Engineer: The target is a class I SAM-dependent methyltransferase from Actinomycetes: MASRTVPERITWAVDQIQVAPGQRILEIGCGRGVAISLICDRLETGLVSGIDRSSTAVEAASALNARHLASGLATLRTVSLEDLQPPGLAFDTVFAVNVNLFWVRPPGQELEKIRRMLAPGGTLHLIYEPPSGDKARSTAETTETALEQAGYAVTTCTATARSGATLLCLTGRPR

The starting nanobody, numbered sequentially, is: EVQLVESGGGLVQAGGSLRLSCVASGIDIEYLMMAWYRQPPGNERDWVATIQDGNTDYADSVKGRFTVSRDNAKNTLYLQMNSLEPEDTATYYCWDDMDDIWGQGTLVTVSS

Here is the predicted structure of the unmutated complex.
Amino acid sequence: MASRTVPERITWAVDQIQVAPGQRILEIGCGRGVAISLICDRLETGLVSGIDRSSTAVEAASALNARHLASGLATLRTVSLEDLQPPGLAFDTVFAVNVNLFWVRPPGQELEKIRRMLAPGGTLHLIYEPPSGDKARSTAETTETALEQAGYAVTTCTATARSGATLLCLTGRPR
Amino acid sequence: EVQLVESGGGLVQAGGSLRLSCVASGIDIEYLMMAWYRQPPGNERDWVATIQDGNTDYADSVKGRFTVSRDNAKNTLYLQMNSLEPEDTATYYCWDDMDDIWGQGTLVTVSS
């Protein structure tokens, strides 16, 4: 038995991105690698890359996903999105859970970098568990506006967690 | 093992101030999303404030009176509470998004 349960927002996020066995997937802010592990259970020929600024988080994620790193199904790096060198092969899916890309500065540079990393038909999923209903509305509005201004077509999906909190997914498709 | 330990609660007169601390161990808090919540007696847990990467956000009921901050060298999250009102009486909890864990809480009682 694991020493802690998988957060509902993580299982919901992995369901929202609809992992297919051959996909190339990037997680921004991968934390302790729980989503990476769940994605690897669904992959066959694809791969998942995780990045996080915290070396402590990446060390924990690497321990949790050791066999997936050994097989090449997963890669994990201590790096910010700002500093990430885009890979030569594009991603079918980029996602982030509870990562605030937008508070420090206008988000166009980050969203454009993500756009350049997406394959044709690829999608960005920004997933949140906001602390209140009012924050859920403002997060959705702010994120939708930023994605639209960066040239993404946006759809929004919500659910209610067992705690009563709103789970929010904004899916962006480059136009 | 990741642990969060709150302290600094106590009894204070209306209009007074307190500073709560949350010491983290087993993880560096520098890049984490962390938050304060509070549970008033007989009520549900309410969000108070969030900090991520130097950015802060507050519930409307505490804006202008409470300030969340952190000291990375001490691996400690703070909540400075000024102009306290009886309605601020609650057990205050620290929360860590990455591990989805809570501290055990510290009681704040504001008397009129």

Analyst: All structures and binding effects here are computed predictions, not measurements.

Engineer: What do Y31R, D57N and D97S do to the binder?

Analyst: The mutant ranks far worse, with no reliable placement on the target. In the parent sequence, binder Y31 rests against target R53 and S54, D57 touches target W103 and pairs with K135, and D97 forms a salt bridge with target R9 and hydrogen-bonds to N98. Removing acids and adding arginine probably suits this positively charged site poorly.

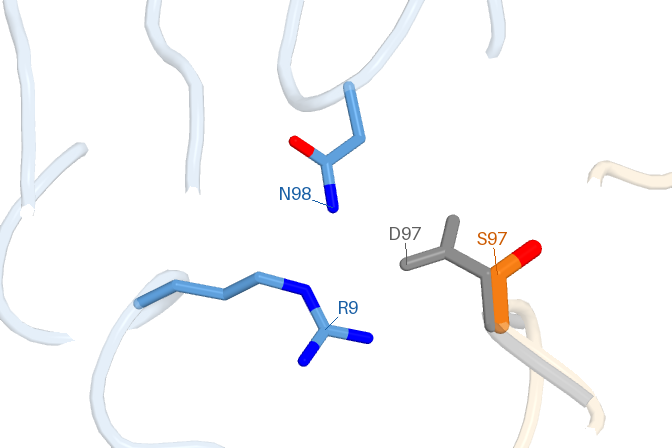
D97S is overlaid on the parent pose, with the old side chain gray, the new one orange, and target R9 and N98 blue. The close-ups each come from a single predicted structure, whose polar contacts are dashed; the text counts only contacts that most of the models share.

Engineer: What about M98E and D100E?

Analyst: They are predicted to weaken binding. Binder E98 gains a salt bridge and a hydrogen bond to target R32, but loses methionine's contact with target A57. E100 keeps the bridge to target R9 and reaches P7, while approaching the negatively charged E129. Repulsion or lost packing may outweigh the gains.

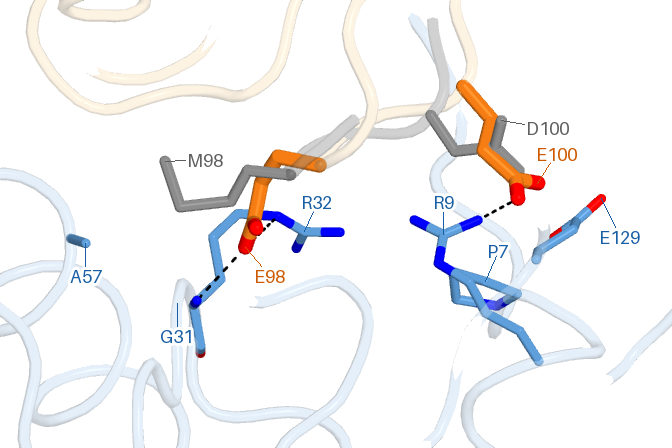
M98E and D100E appear with target P7, R9, G31, R32, A57 and E129.

Engineer: And I27V, Y31R and D57W?

Analyst: That is a large predicted loss, leaving the pose uncertain. Binder I27 only grazes target T56, so the other changes are likelier causes: arginine brings positive charge toward target R53, and tryptophan cannot replace the salt bridge to target K135.

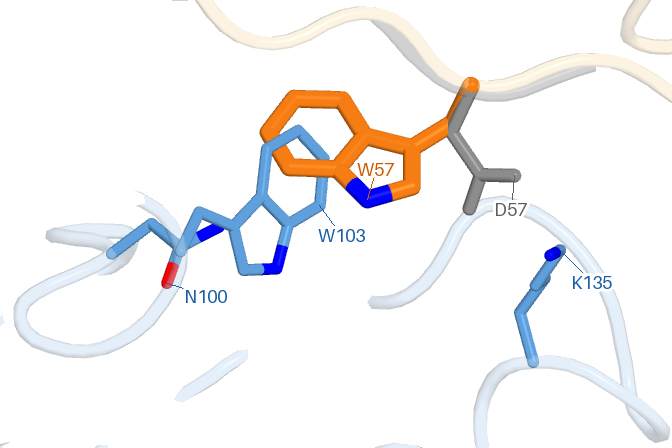
D57W is overlaid on the parent pose beside target N100, W103 and K135.

Engineer: How do D53L and D99S fare?

Analyst: This mutant is predicted to bind far more weakly, and no dependable complex emerges. Binder D53 and D99 pair with target R53 and R32 respectively in the parent sequence, and neither replacement can complement an arginine's charge.

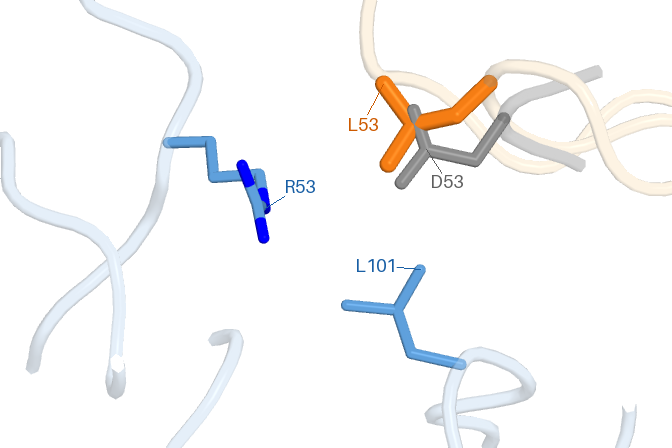
D53L is shown with target R53 and L101.

Engineer: What happens with T56S and W95F?

Analyst: They rank far worse. Binder T56 only brushes target W103, and W95 and both replacements make no lasting contact. Yet binder D97 loses its salt bridge to target R9, and M98 its packing against target R32. The effect looks indirect, perhaps through the shape of the CDR3 loop.

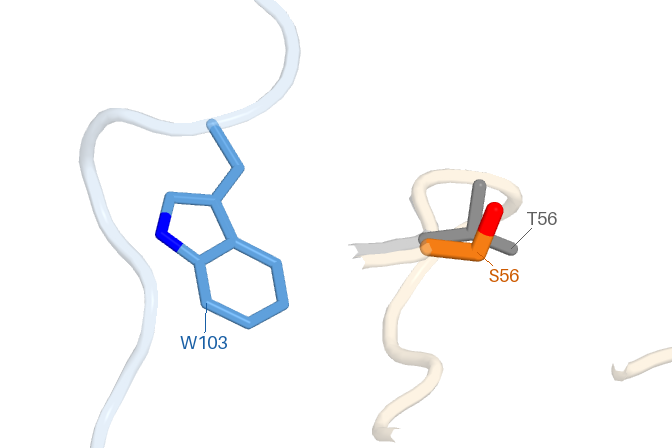
T56S is drawn beside target W103.

Engineer: What about Y31V with D57G?

Analyst: Binding is predicted to weaken greatly, with no trustworthy pose. Valine lacks the ring that lies against target R53 and S54, while glycine has no side chain to offer target W103 or K135. Either could be responsible.

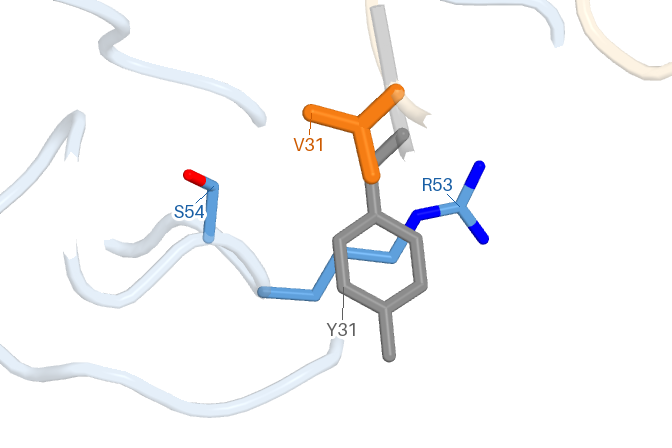
Y31V appears with target R53 and S54.

Engineer: And D57P, Y58F and D100N?

Analyst: The mutant ranks far worse and cannot be placed reliably. It removes the acids that pair with target K135 and R9, and proline may distort the CDR2 loop. Binder Y58 only skims target K135, making it a less obvious cause.

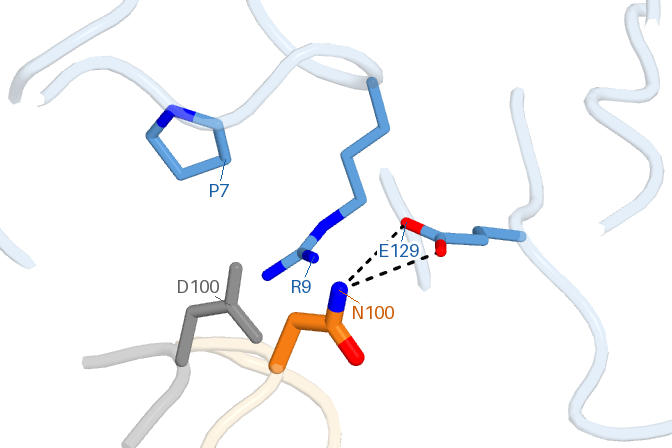
D100N is shown among target P7, R9 and E129.

Engineer: What follows from M33K, G54D and M98A?

Analyst: A large predicted loss follows, with the complex unresolved. In the parent sequence, binder M33 lies against target N98, M98 covers target G31, R32 and A57, and G54 has no stable contact. Lysine may bring unwelcome charge into the interface, and alanine probably leaves a gap.

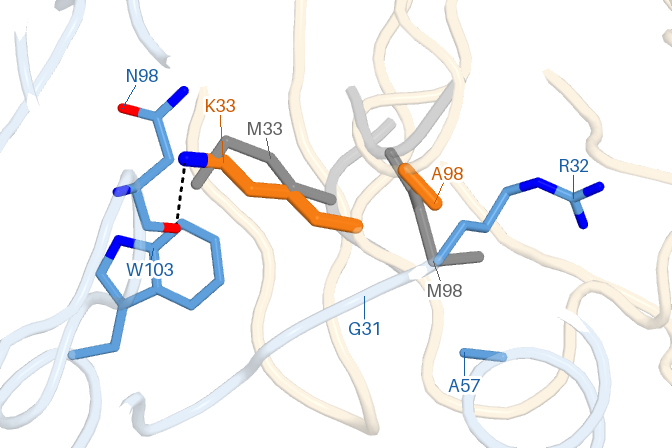
M98A and M33K appear with target G31, R32, A57, N98 and W103.

Engineer: How about I29F, D97Q and M98E?

Analyst: They are predicted to weaken binding sharply, giving no convincing pose. Binder I29 has no regular partner, while M98 supplies packing around target R32. Glutamine at binder 97 can hydrogen-bond but cannot form the salt bridge to target R9, which is one plausible cause.

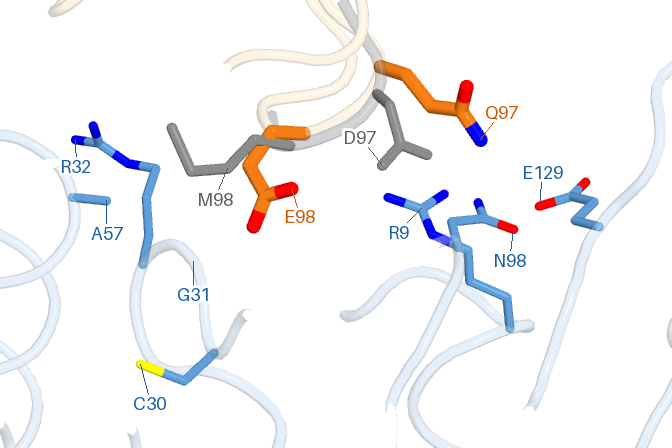
M98E and D97Q are drawn with target R9, G31, R32, A57 and N98.

Engineer: What do N55D and T56V do?

Analyst: The mutant ranks about the same, so the parent sequence stays. Binder D55 meets target W103 as asparagine does, V56 gives up a marginal touch there, and D57 gains packing against target K135. The interface seems to tolerate this pair.

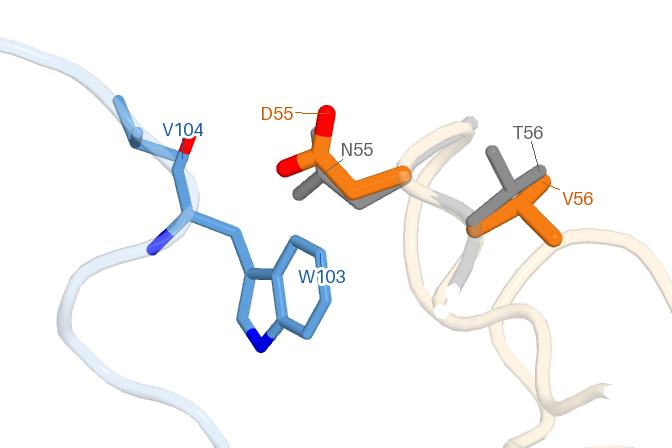
N55D and T56V are shown beside target W103 and V104.

Engineer: And D53S, N55E and Y58L?

Analyst: This mutant is predicted to bind more weakly. Serine reduces the salt bridge with target R53 to a glancing contact, and binder 55 shifts from target W103 to V104. Binder 58 still only skims target K135, so the lost charge pair and aromatic contact are the likelier explanations.

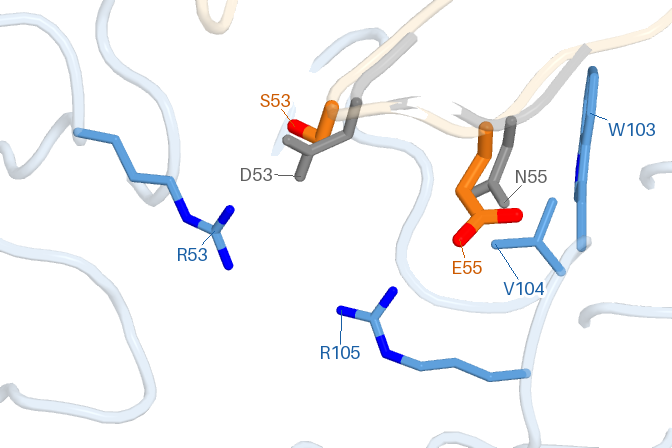
N55E and D53S appear with target R53, W103, V104 and R105.

Engineer: What about I29F, Q52W and D97M?

Analyst: They rank far worse, with no dependable placement. Binder Q52 normally hydrogen-bonds to the backbone of target N100, where tryptophan may be too bulky. Methionine also removes the charge facing target R9. The contacts say little about I29F.

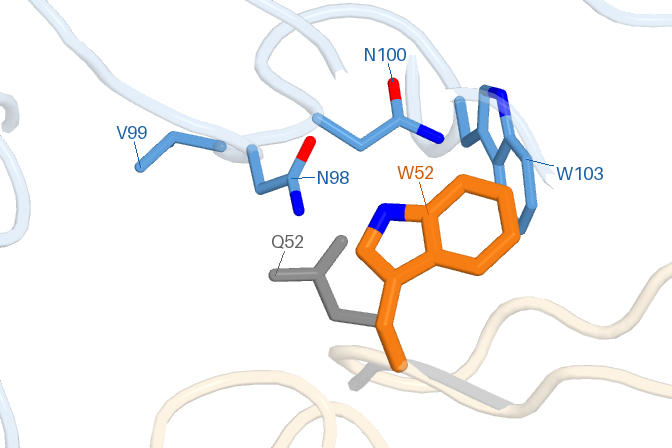
Q52W is overlaid on the parent pose near target N98, V99, N100 and W103.

Engineer: How do Y58W and D97L fare?

Analyst: The predicted loss is large and the pose uncertain. Leucine roughly matches aspartate's shape but cannot make its side-chain bonds to target R9 and N98. Extra bulk at binder 58, near target K135, could also contribute.

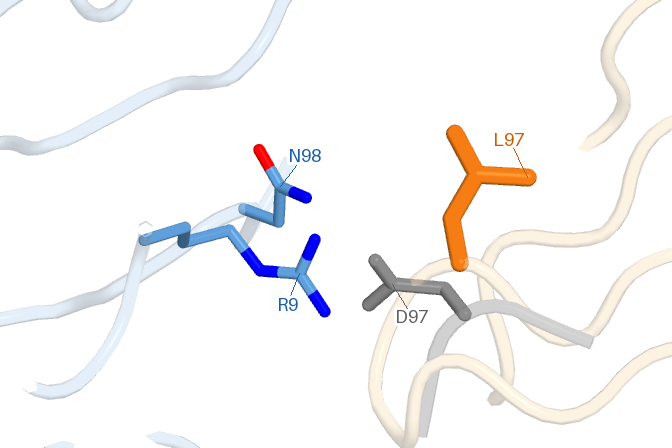
D97L is drawn with target R9 and N98.

Engineer: What happens with D28E, N55W and D99A?

Analyst: They are predicted to weaken binding. Binder 28 still grazes target T56, and 55 still rests on target W103. The clearest difference is at binder 99, where alanine loses the salt bridge and most of the packing with target R32.

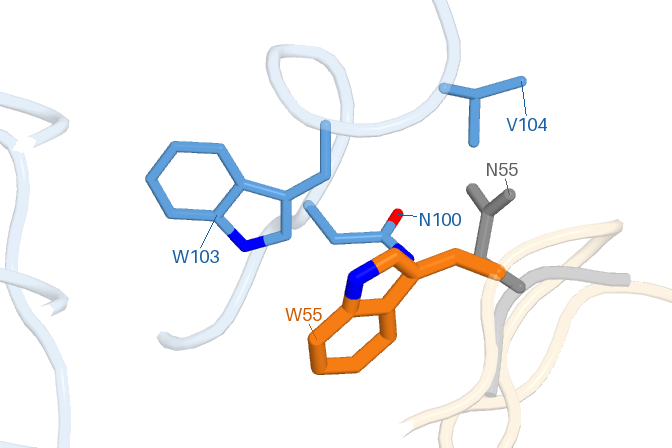
N55W appears beside target N100, W103 and V104.

Engineer: And Y31W, N55Y and D99Y?

Analyst: This mutant is predicted to bind more tightly and becomes the parent sequence. Binder W31 stays against target R53 and S54, while Y55 reaches target N100 as well as W103. Y99 gives up the salt bridge but, unlike alanine, keeps packing against target R32, suggesting that coverage can substitute for charge there. New hydrogen bonds join binder Q52 to the backbone of target N98, and the backbone of binder M98 to target R32. No single change can take the credit.

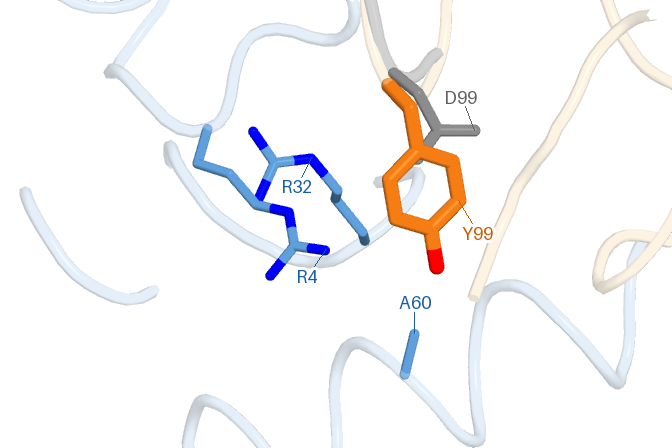
D99Y is shown with target R4, R32 and A60.

Engineer: What do M33L, G54D and M98E do on that parent sequence?

Analyst: They rank better and are carried forward. Binder L33 keeps the contact with target N98, while D54 has no steady partner. E98 loses target A57 but adds a hydrogen bond to the backbone of R32. Elsewhere, binder D57 and D100 gain packing against target K135 and P7 respectively. G54D and M98E also occur in losing mutants, so the accompanying changes seem to matter.

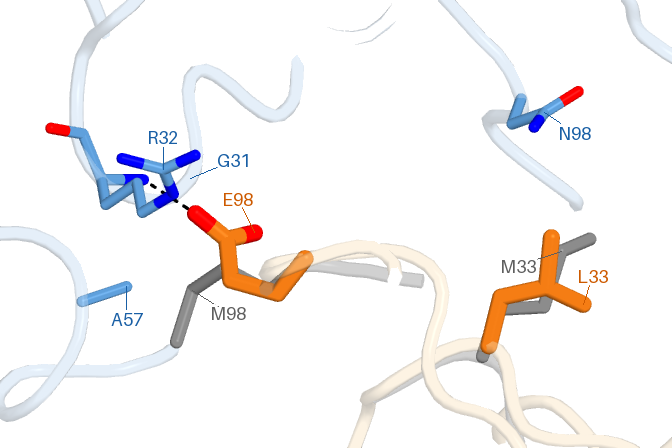
M98E and M33L appear with target G31, R32, A57 and N98.

Engineer: How about D100E and I101V?

Analyst: They give a predicted gain and are kept. Binder E100 retains contact with target P7 and the salt bridge to R9, though it nears the like-charged E129. Neither residue at binder 101 engages the target consistently. These contacts do not explain the improvement.

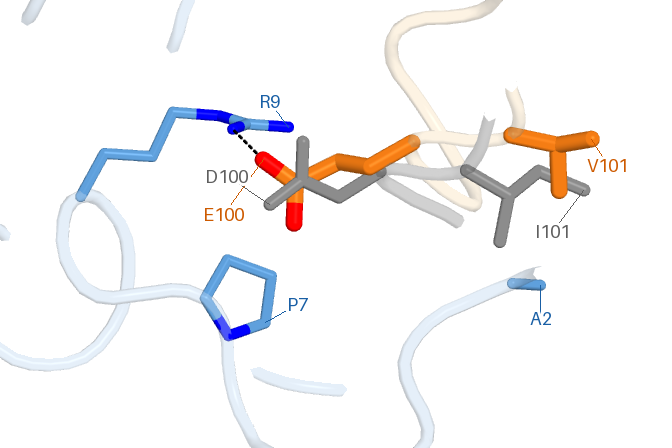
D100E and I101V are drawn with target A2, P7 and R9.

Engineer: Which design is best overall?

Analyst: That last mutant, which ranks far better than the start and has a confidently predicted interface. It carries Y31W, M33L, G54D, N55Y, M98E, D99Y, D100E and I101V: EVQLVESGGGLVQAGGSLRLSCVASGIDIEWLLMAWYRQPPGNERDWVATIQDDYTDYADSVKGRFTVSRDNAKNTLYLQMNSLEPEDTATYYCWDDEYEVWGQGTLVTVSS

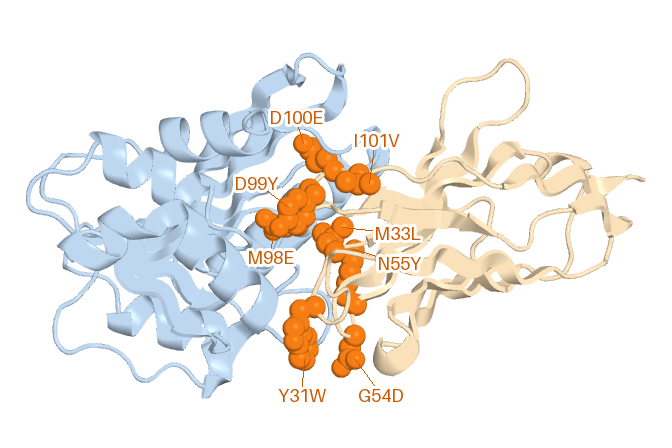
The final complex shows the target in pale blue, the binder in pale orange and the changed side chains as orange spheres.

Engineer: What does this target want from a binder?

Analyst: The predictions favor acids facing its positive charges: binder D97 and E100 at target R9, D53 at target R53, D57 at target K135, and E98 at target R32, all salt-bridged in the final model. They also favor aromatic packing, with binder W31 on target R53 and S54, Y55 on target N100 and W103, Y99 on target R32, and framework W47 on target P131 and K135. Near target N98, they favor a nonpolar residue at binder 33 and a hydrogen-bonding glutamine at 52.

They argue against neutralizing binder 53, 57, 97 or 100, adding positive charge at 31 or 33, or shrinking 98 or 99. Even mild changes with little direct contact, such as T56S with W95F, can bring a large predicted loss. Every mutant combines changes, so these preferences are inferences, best supported as a set.